Side-chain choices in a minibinder against flavin reductase

The target is flavin reductase (NADH) from Kitasatospora aureofaciens, an enzyme that uses NADH to reduce flavins. The site of interest spans strands, helices and loops, with nonpolar patches among charged residues.

Target sequence: MPPEPLSLPLDLAPGLVDGDTFLSIMGALPTGVTVVTTLGPDGEPYGLTCSAACSVSKAPPLLLVCINRDSRVLKALLERGEFAVNVLRGGGESTSARFAAPVDDRFRDVRWEPGSAGGVPVMSADVVAHAECRVAAALDAGDHTIVIGAVVAGGPRPEVPSPLMYWRRSYARWPVEEDPRTAALTLAAEG

Starting minibinder, 82 residues: MSRLEVLDEFMRRLNRLIASYARKYGYTTADEVLNDPDFEADLEELYEWYRENMSPDDARSFLSEEDDNIGFYVAPVLLFLQ

Computed backbone of the complex, before any changes:
């Protein structure tokens, strides 16, 4: 049986900001970019671009992701009880766009491997780190569900030098030394 | 129209809509496009077209993800337009 999300009691005082103001506030907070992945009931892969992820606890190791309550990825995730968080690298903008795109099969031509803990998709490319999670709790909060995940496997990809960042609906990269492969291609084109 | 044909047409219309606003107003960022109230209105018309061509459950699920994630998609479309 999939876990039922708890509901927040939303008897809030009047004076909430409007949606446009809320989005401008949150857009000012730079985030990383992730792809949250899981499996459907027939073993088909599901995935969705998500910037609403953060650490919850070190001991035990918990994270959260926030996903729209109407999302098919959320439904699959809660039914499966397992998911992965794939933290995207700088240069992974096309992967971010793909898992946000209005297409039927986001995994077409995407390289992924079954995760070591529960077999959920772990992206092979474009990641600086991943976490494999069991659902520990879920809480409906307005139009999104907060999913608490207990991290059971994963790790950094230390050969990947920089994360993908997102700020005011624009991608950015952490300022690091230029990727040697990109620098070599640029020099060849100029020669 | 089949489900795949509706999705393909939605993507084509979305791309054309982004391109038309980028060319007409010289927009170079997703924020400029997405904050234009005429773009918002045209986008909502596209969403309504999708609702008319898909089941209510599919449309609710699809459009909720699309609207949450629109910025992640628009930014690379603008990059290709230069």
């Amino acid at each position: 049986m999939p876990p039922e999300p708890l509901s927040l009691p939303l008897d809030l005082a009047p004076g909430l900001v409007d949606g446009d103001t809320f989005l401008s506030i949150m857009g000012a907070l730079p985030t990383g970019v992730t792809v949250v992945t899981t499996l459907g009931p027939d073993g088909e892969p599901y995935g969705l671009t998500c910037s609403a992820a953060c650490s919850v606890s070190k001991a035990p190791p918990l994270l959260l992701v926030c996903i729209n309550r109407d999302s098919r990825v959320l439904k699959a995730l809660l039914e499966r009880g397992e998911f992965a968080v794939n933290v995207l690298r700088g240069g992974g903008e096309s992967t971010s766009a793909r898992f946000a795109a209005p297409v039927d099969d986001r995994f077409r031509d995407v390289r992924w491997e079954p995760g070591s803990a529960g077999g959920v998709p772990v992206m092979s490319a474009d990641v600086v780190a991943h976490a494999e999670c069991r659902v520990a709790a879920a809480l409906d909060a307005g139009d999104h569900t907060i999913v608490i995940g207990a991290v059971v496997a994963g790790g950094p990809r230390p050969e990947v030098p920089s994360p993908l960042m997102y700020w005011r609906r624009s991608y950015a990269r952490w300022p690091v030394e230029e990727d040697p492969r990109t620098a070599a291609l640029t020099l060849a084109a100029e020669g | 129209m089949s489900r795949l044909e509706v999705l393909d047409e939605f993507m084509r219309r979305l791309n054309r809509l982004i391109a038309s606003y980028a060319r007409k107003y010289g927009y170079t960022t997703a924020d400029e496009v997405l904050n234009d109230p005429d773009f918002e209105a045209d986008l909502e018309e596209l969403y309504e077209w999708y609702r008319e061509n898909m089941s209510p459950d599919d449309a609710r699920s699809f459009l909720s993800e699309e609207d949450d994630n629109i910025g992640f998609y628009v930014a690379p479309v603008l990059l290709f337009l230069q």

Binder helix 4 runs from target Asp70 and Arg72, past Thr49, to Tyr166 and Tyr171. Helix 1 meets the target loop containing Pro102, Val103 and Asp104, and helix 2 meets target Arg169. Nothing here is measured: all structures and binding effects are computed. Each candidate makes one mutation in the incumbent, the best binder so far.

1. Glu66Leu changes a helix 4 glutamate that rests against target Pro102. The mutant is expected to bind more avidly than the incumbent, and it takes over. Leucine keeps the proline contact, and binder Asn69 now packs against target Thr49. A hydrocarbon side chain probably suits the nonpolar ring better than a carboxylate, which is costly to shield from water.

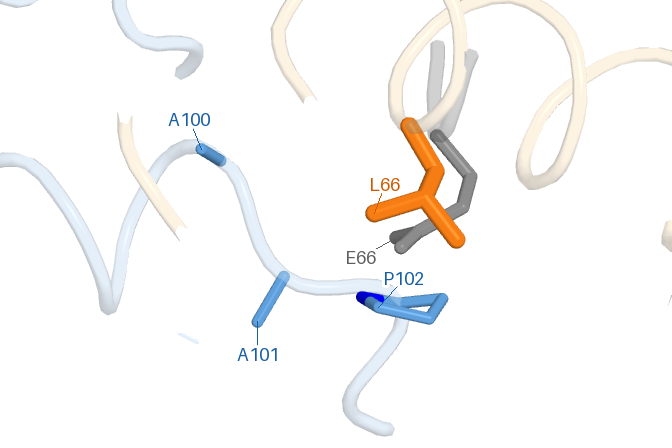
Glu66Leu beside target Ala100, Ala101 and Pro102, with the old side chain gray, the new one orange and target residues blue. In every panel, a dashed line is a polar contact in that particular model; a bond that most other predictions lack is treated as absent in the text.

2. Ser61Tyr replaces a helix 4 serine that touches target Arg72 and hydrogen-bonds to its backbone. With tyrosine in place, the binder is predicted to bind worse, so serine stays. The ring lies against target Asp70 and Arg72, but the backbone bond is gone, and the added packing apparently fails to compensate.

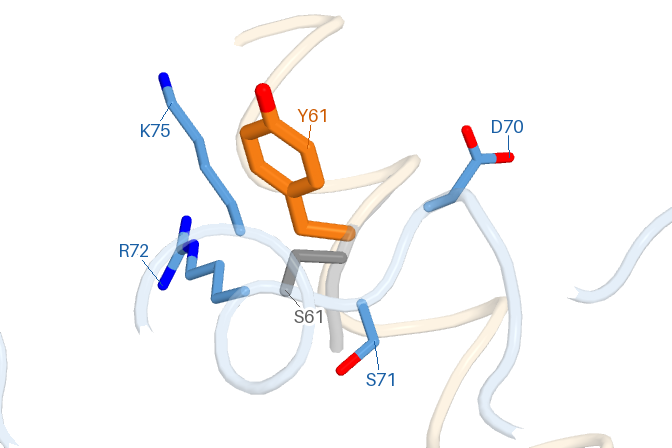
Ser61Tyr with target Asp70, Ser71, Arg72 and Lys75.

3. Phe72Ser removes a helix 4 ring nestled among target Val33, Thr49, Ser51, Tyr166 and Tyr171; the residue's backbone also hydrogen-bonds to these tyrosines. Set against the incumbent, the variant shows far inferior computed binding and is dropped. Its placement on the target is too uncertain to assign contacts. Serine may be too short to span this pocket.

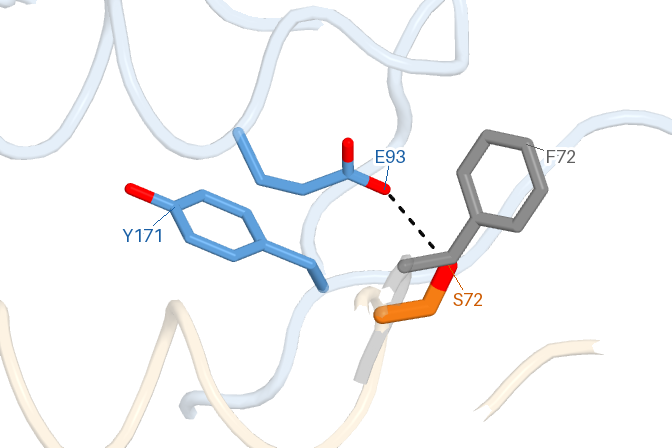
Phe72Ser near target Glu93 and Tyr171, with the old binder superimposed on the new pose.

4. Ser64Phe enlarges a helix 4 residue lying against target Asn68. For predicted binding, the mutation is very harmful, and it is discarded. Phenylalanine contacts target Asp70 instead, while binder Asp68 loses its hydrogen bond to target Asn68 and binder Phe62 leaves target Pro102. The bulky ring seems to unsettle the surrounding interface.

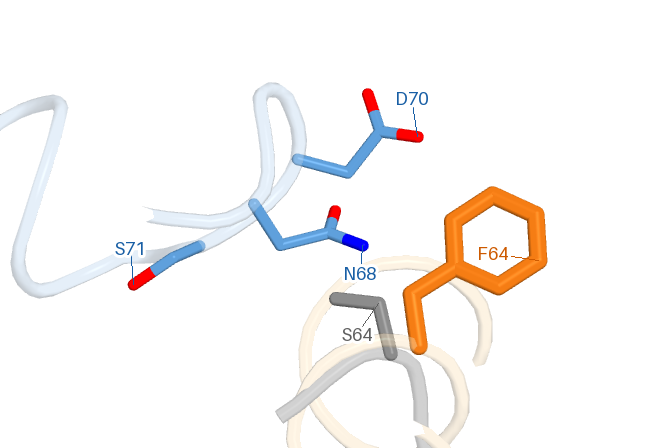
Ser64Phe with target Asn68, Asp70 and Ser71.

5. Phe72Gln puts an amide where the ring sits among target Val33, Thr49, Ser51, Tyr166 and Tyr171. It is roughly neutral for modelled binding, and phenylalanine stays. Glutamine preserves the backbone bonds and much of the packing, adding hydrogen bonds to target Ser51 and Tyr166. These polar contacts plausibly make up for the ring.

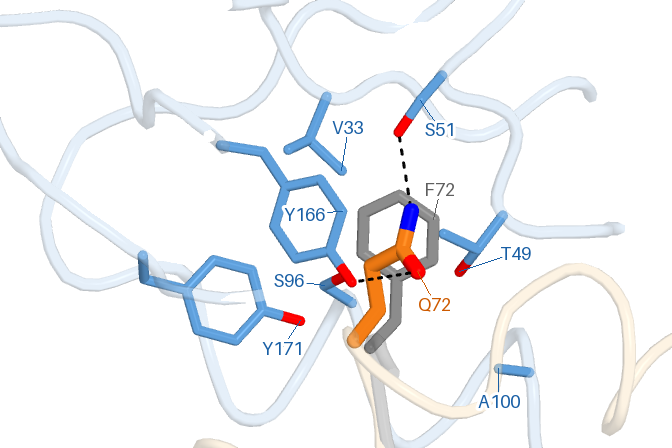
Phe72Gln among target Val33, Thr49, Ser51, Tyr166 and Tyr171.

6. Phe10Leu trims a helix 1 side chain touching target Pro102. The mutant is expected to bind much as the incumbent does and is not adopted. Leucine reaches the same proline, suggesting that this contact needs no aromatic ring.

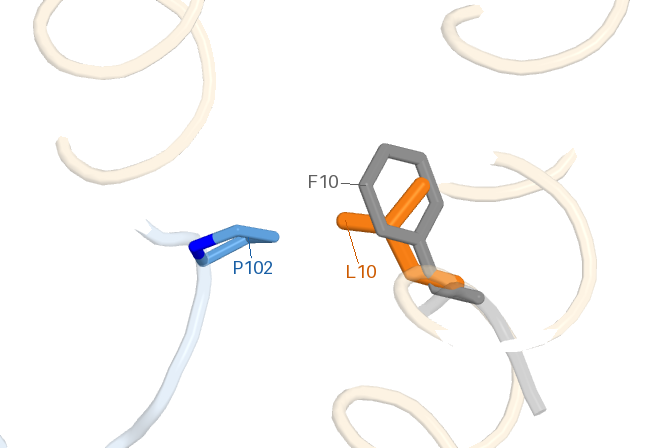
Phe10Leu beside target Pro102.

7. Pro76Gly removes a helix 4 proline seated against target Ala97 and Tyr171. With glycine in place, the binder is predicted to bind far better and becomes the incumbent. Glycine only grazes those residues, but binder Tyr73 now meets target Ala100, and binder Leu79 reaches target Glu93 and Tyr171. Removing the rigid ring may let this stretch of helix settle, so that the benefit comes through its neighbors.

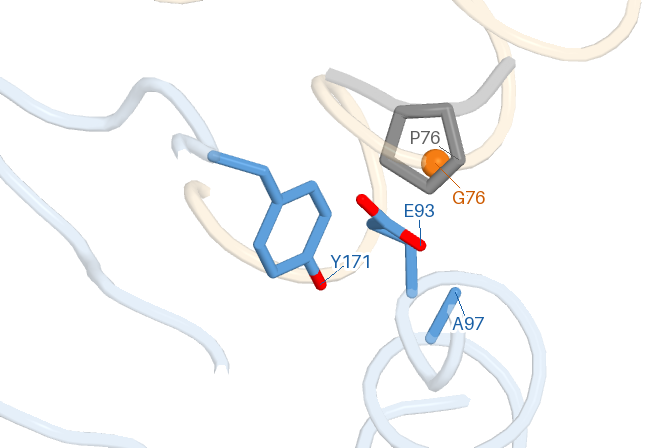
Pro76Gly with target Glu93, Ala97 and Tyr171.

8. Arg60Asn shortens a helix 4 residue that forms a salt bridge with target Asp70. Compared with the incumbent, the variant is essentially indistinguishable in computed binding, so arginine remains. Asparagine scarcely reaches the aspartate, while binder Glu65 gains a salt bridge to target Arg72. Either the original bridge contributes little or the new one offsets its loss.

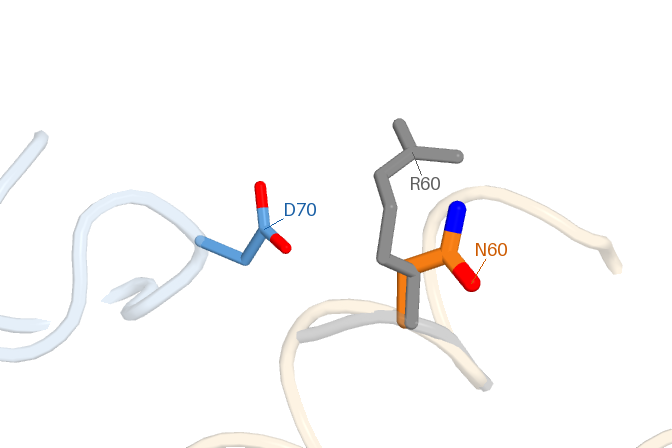
Arg60Asn beside target Asp70.

9. Leu7Gln alters a helix 1 leucine pressed against target Asp104. For predicted binding, the mutation is beneficial, and it is carried forward. Glutamine packs against target Val103 and hydrogen-bonds to the side chain and backbone of Asp104. An amide likely suits this polar part of the loop because it satisfies groups that leucine can only cover.

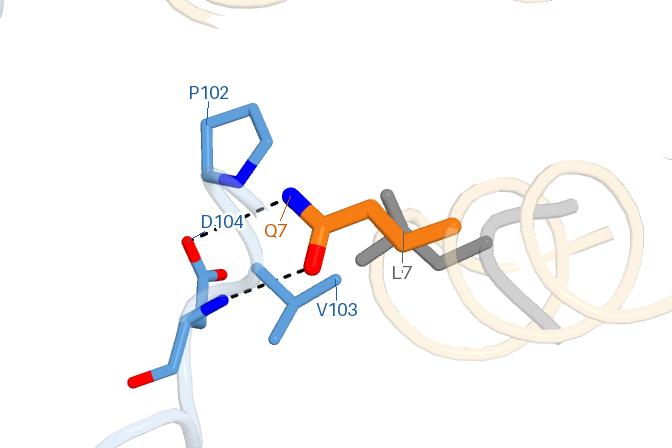
Leu7Gln with target Pro102, Val103 and Asp104.

10. Asp8Leu removes a helix 1 negative charge close to target Asp105. It is about neutral for modelled binding and is not kept. Leucine only brushes target Val103 and Asp105. The repulsion is presumably mild, and the replacement offers little packing.

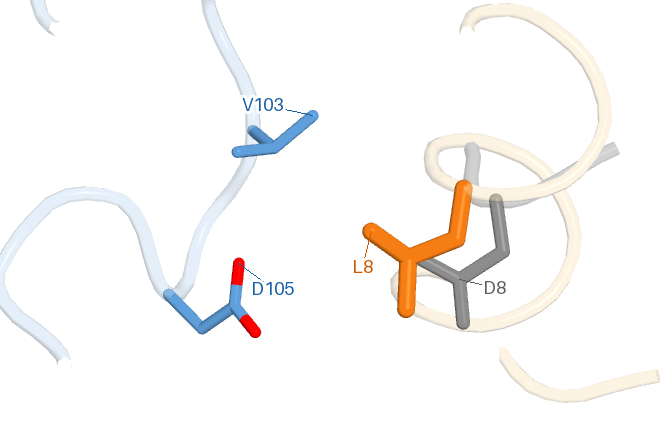
Asp8Leu near target Val103 and Asp105.

11. Asn69Thr changes a helix 4 residue that contacts target Thr49 and Ala100 and hydrogen-bonds to the Thr49 backbone. The mutant is expected to bind slightly less avidly than the incumbent, which stands. Threonine lies against target Leu48 and Ala100 and bonds to the Ala100 backbone instead, perhaps an incomplete substitute for the link to the strand.

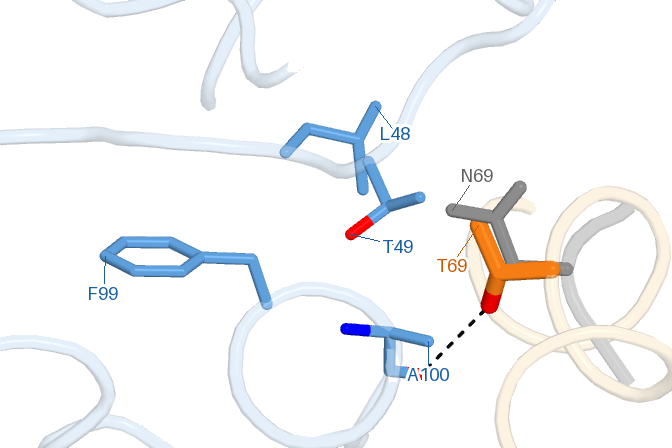
Asn69Thr among target Leu48, Thr49, Phe99 and Ala100.

12. Ser64Thr adds a methyl group to a serine that now only skims target Asn68 and Asp70. With threonine in place, the binder is predicted to bind about the same, and serine stays. Threonine packs against both residues, but binder Asp68 loses its hydrogen bond to target Asn68. Phenylalanine here also breaks that bond, so its large penalty more likely reflects bulk.

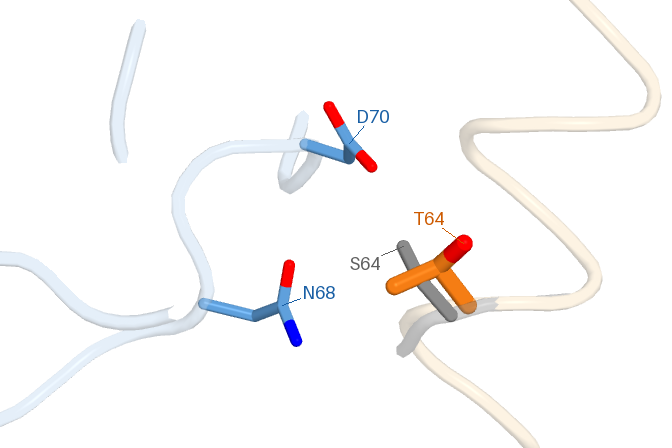
Ser64Thr beside target Asn68 and Asp70.

13. Phe72Asp introduces a charge where the ring contacts target Val33, Thr49, Ser51, Tyr166 and Tyr171. Set against the incumbent, the variant shows comparable computed binding and is not adopted. Aspartate retains the backbone bonds, packs against target Tyr166, and hydrogen-bonds to it and to target Ser96. Like glutamine, it appears to reach pocket hydroxyls that serine may not.

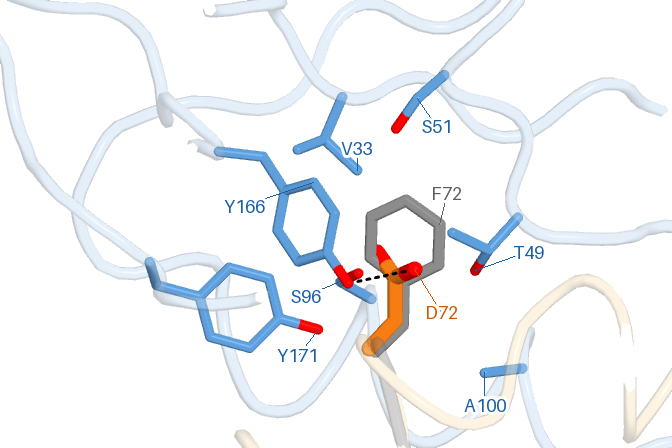
Phe72Asp among target Thr49, Ser51, Ser96, Tyr166 and Tyr171.

14. Phe62Tyr adds a hydroxyl to a helix 4 ring resting on target Pro102 and Val103. For predicted binding, the mutation is largely inconsequential, and phenylalanine remains. Tyrosine keeps the packing and hydrogen-bonds to the backbone of target Val103 and Asp104, as well as to the Asp104 side chain. These bonds may merely replace bonds to water.

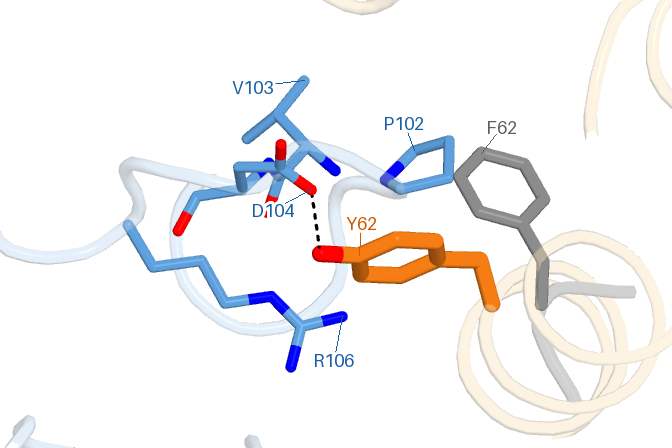
Phe62Tyr with target Pro102, Val103, Asp104 and Arg106.

15. Leu66Val shortens the helix 4 leucine covering target Pro102. It is slightly unfavorable for modelled binding, so leucine stays. Valine still touches the proline, and contacts elsewhere shift in both directions, giving no clear explanation. Its shorter reach or lower helix propensity may be responsible.

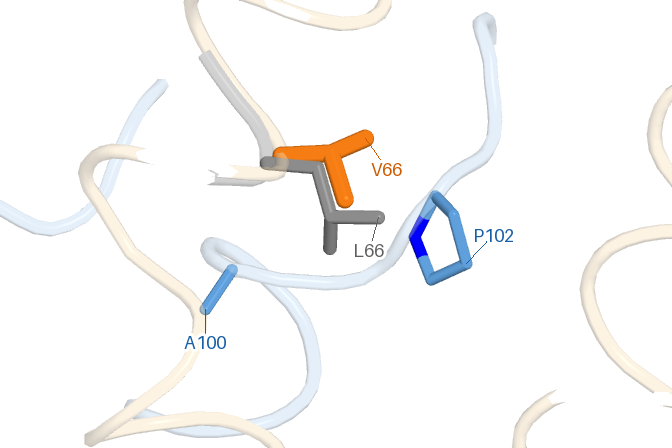
Leu66Val beside target Ala100 and Pro102.

The best design overall is candidate 9, which combines Glu66Leu, Pro76Gly and Leu7Gln and is predicted to bind far better than the start.

Final sequence: MSRLEVQDEFMRRLNRLIASYARKYGYTTADEVLNDPDFEADLEELYEWYRENMSPDDARSFLSELDDNIGFYVAGVLLFLQ

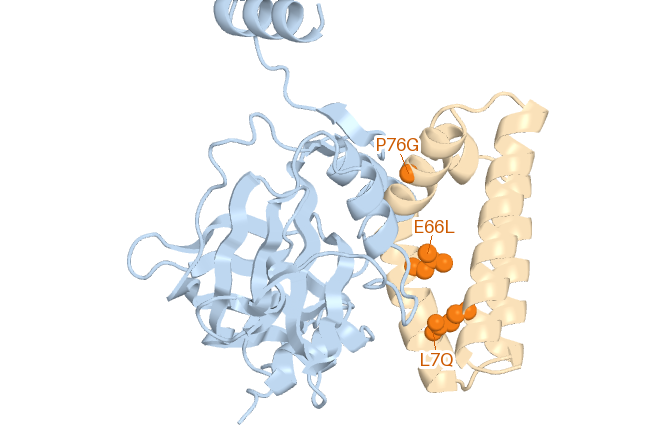
The final complex, with the target pale blue, the binder pale orange and side chains that differ from the start as orange spheres.

The predictions favor an interface carried by helix 4, with helix 1 supporting it along the target's Pro102 loop. That proline is best served by nonpolar cover, with leucine preferred at binder position 66 and either phenylalanine or tyrosine at 62. Nearby, target Asp104 favors a hydrogen-bonding glutamine at binder position 7. Binder position 69 slightly prefers asparagine to threonine, and 76 strongly prefers glycine to proline. Position 72 accepts a ring or a polar side chain long enough to reach the pocket's hydroxyls, while 8, 10 and 60 tolerate the replacements tried.

Binder Asp58, Glu65 and Asp68 supply polar links to target Arg72, Arg106 and His144 respectively, and helix 2 holds target Arg169, though no mutation tests these residues. The predictions argue against large rings at binder positions 61 and 64, glutamate at 66 and serine at 72, and against assuming that extra hydrogen bonds alone improve a design.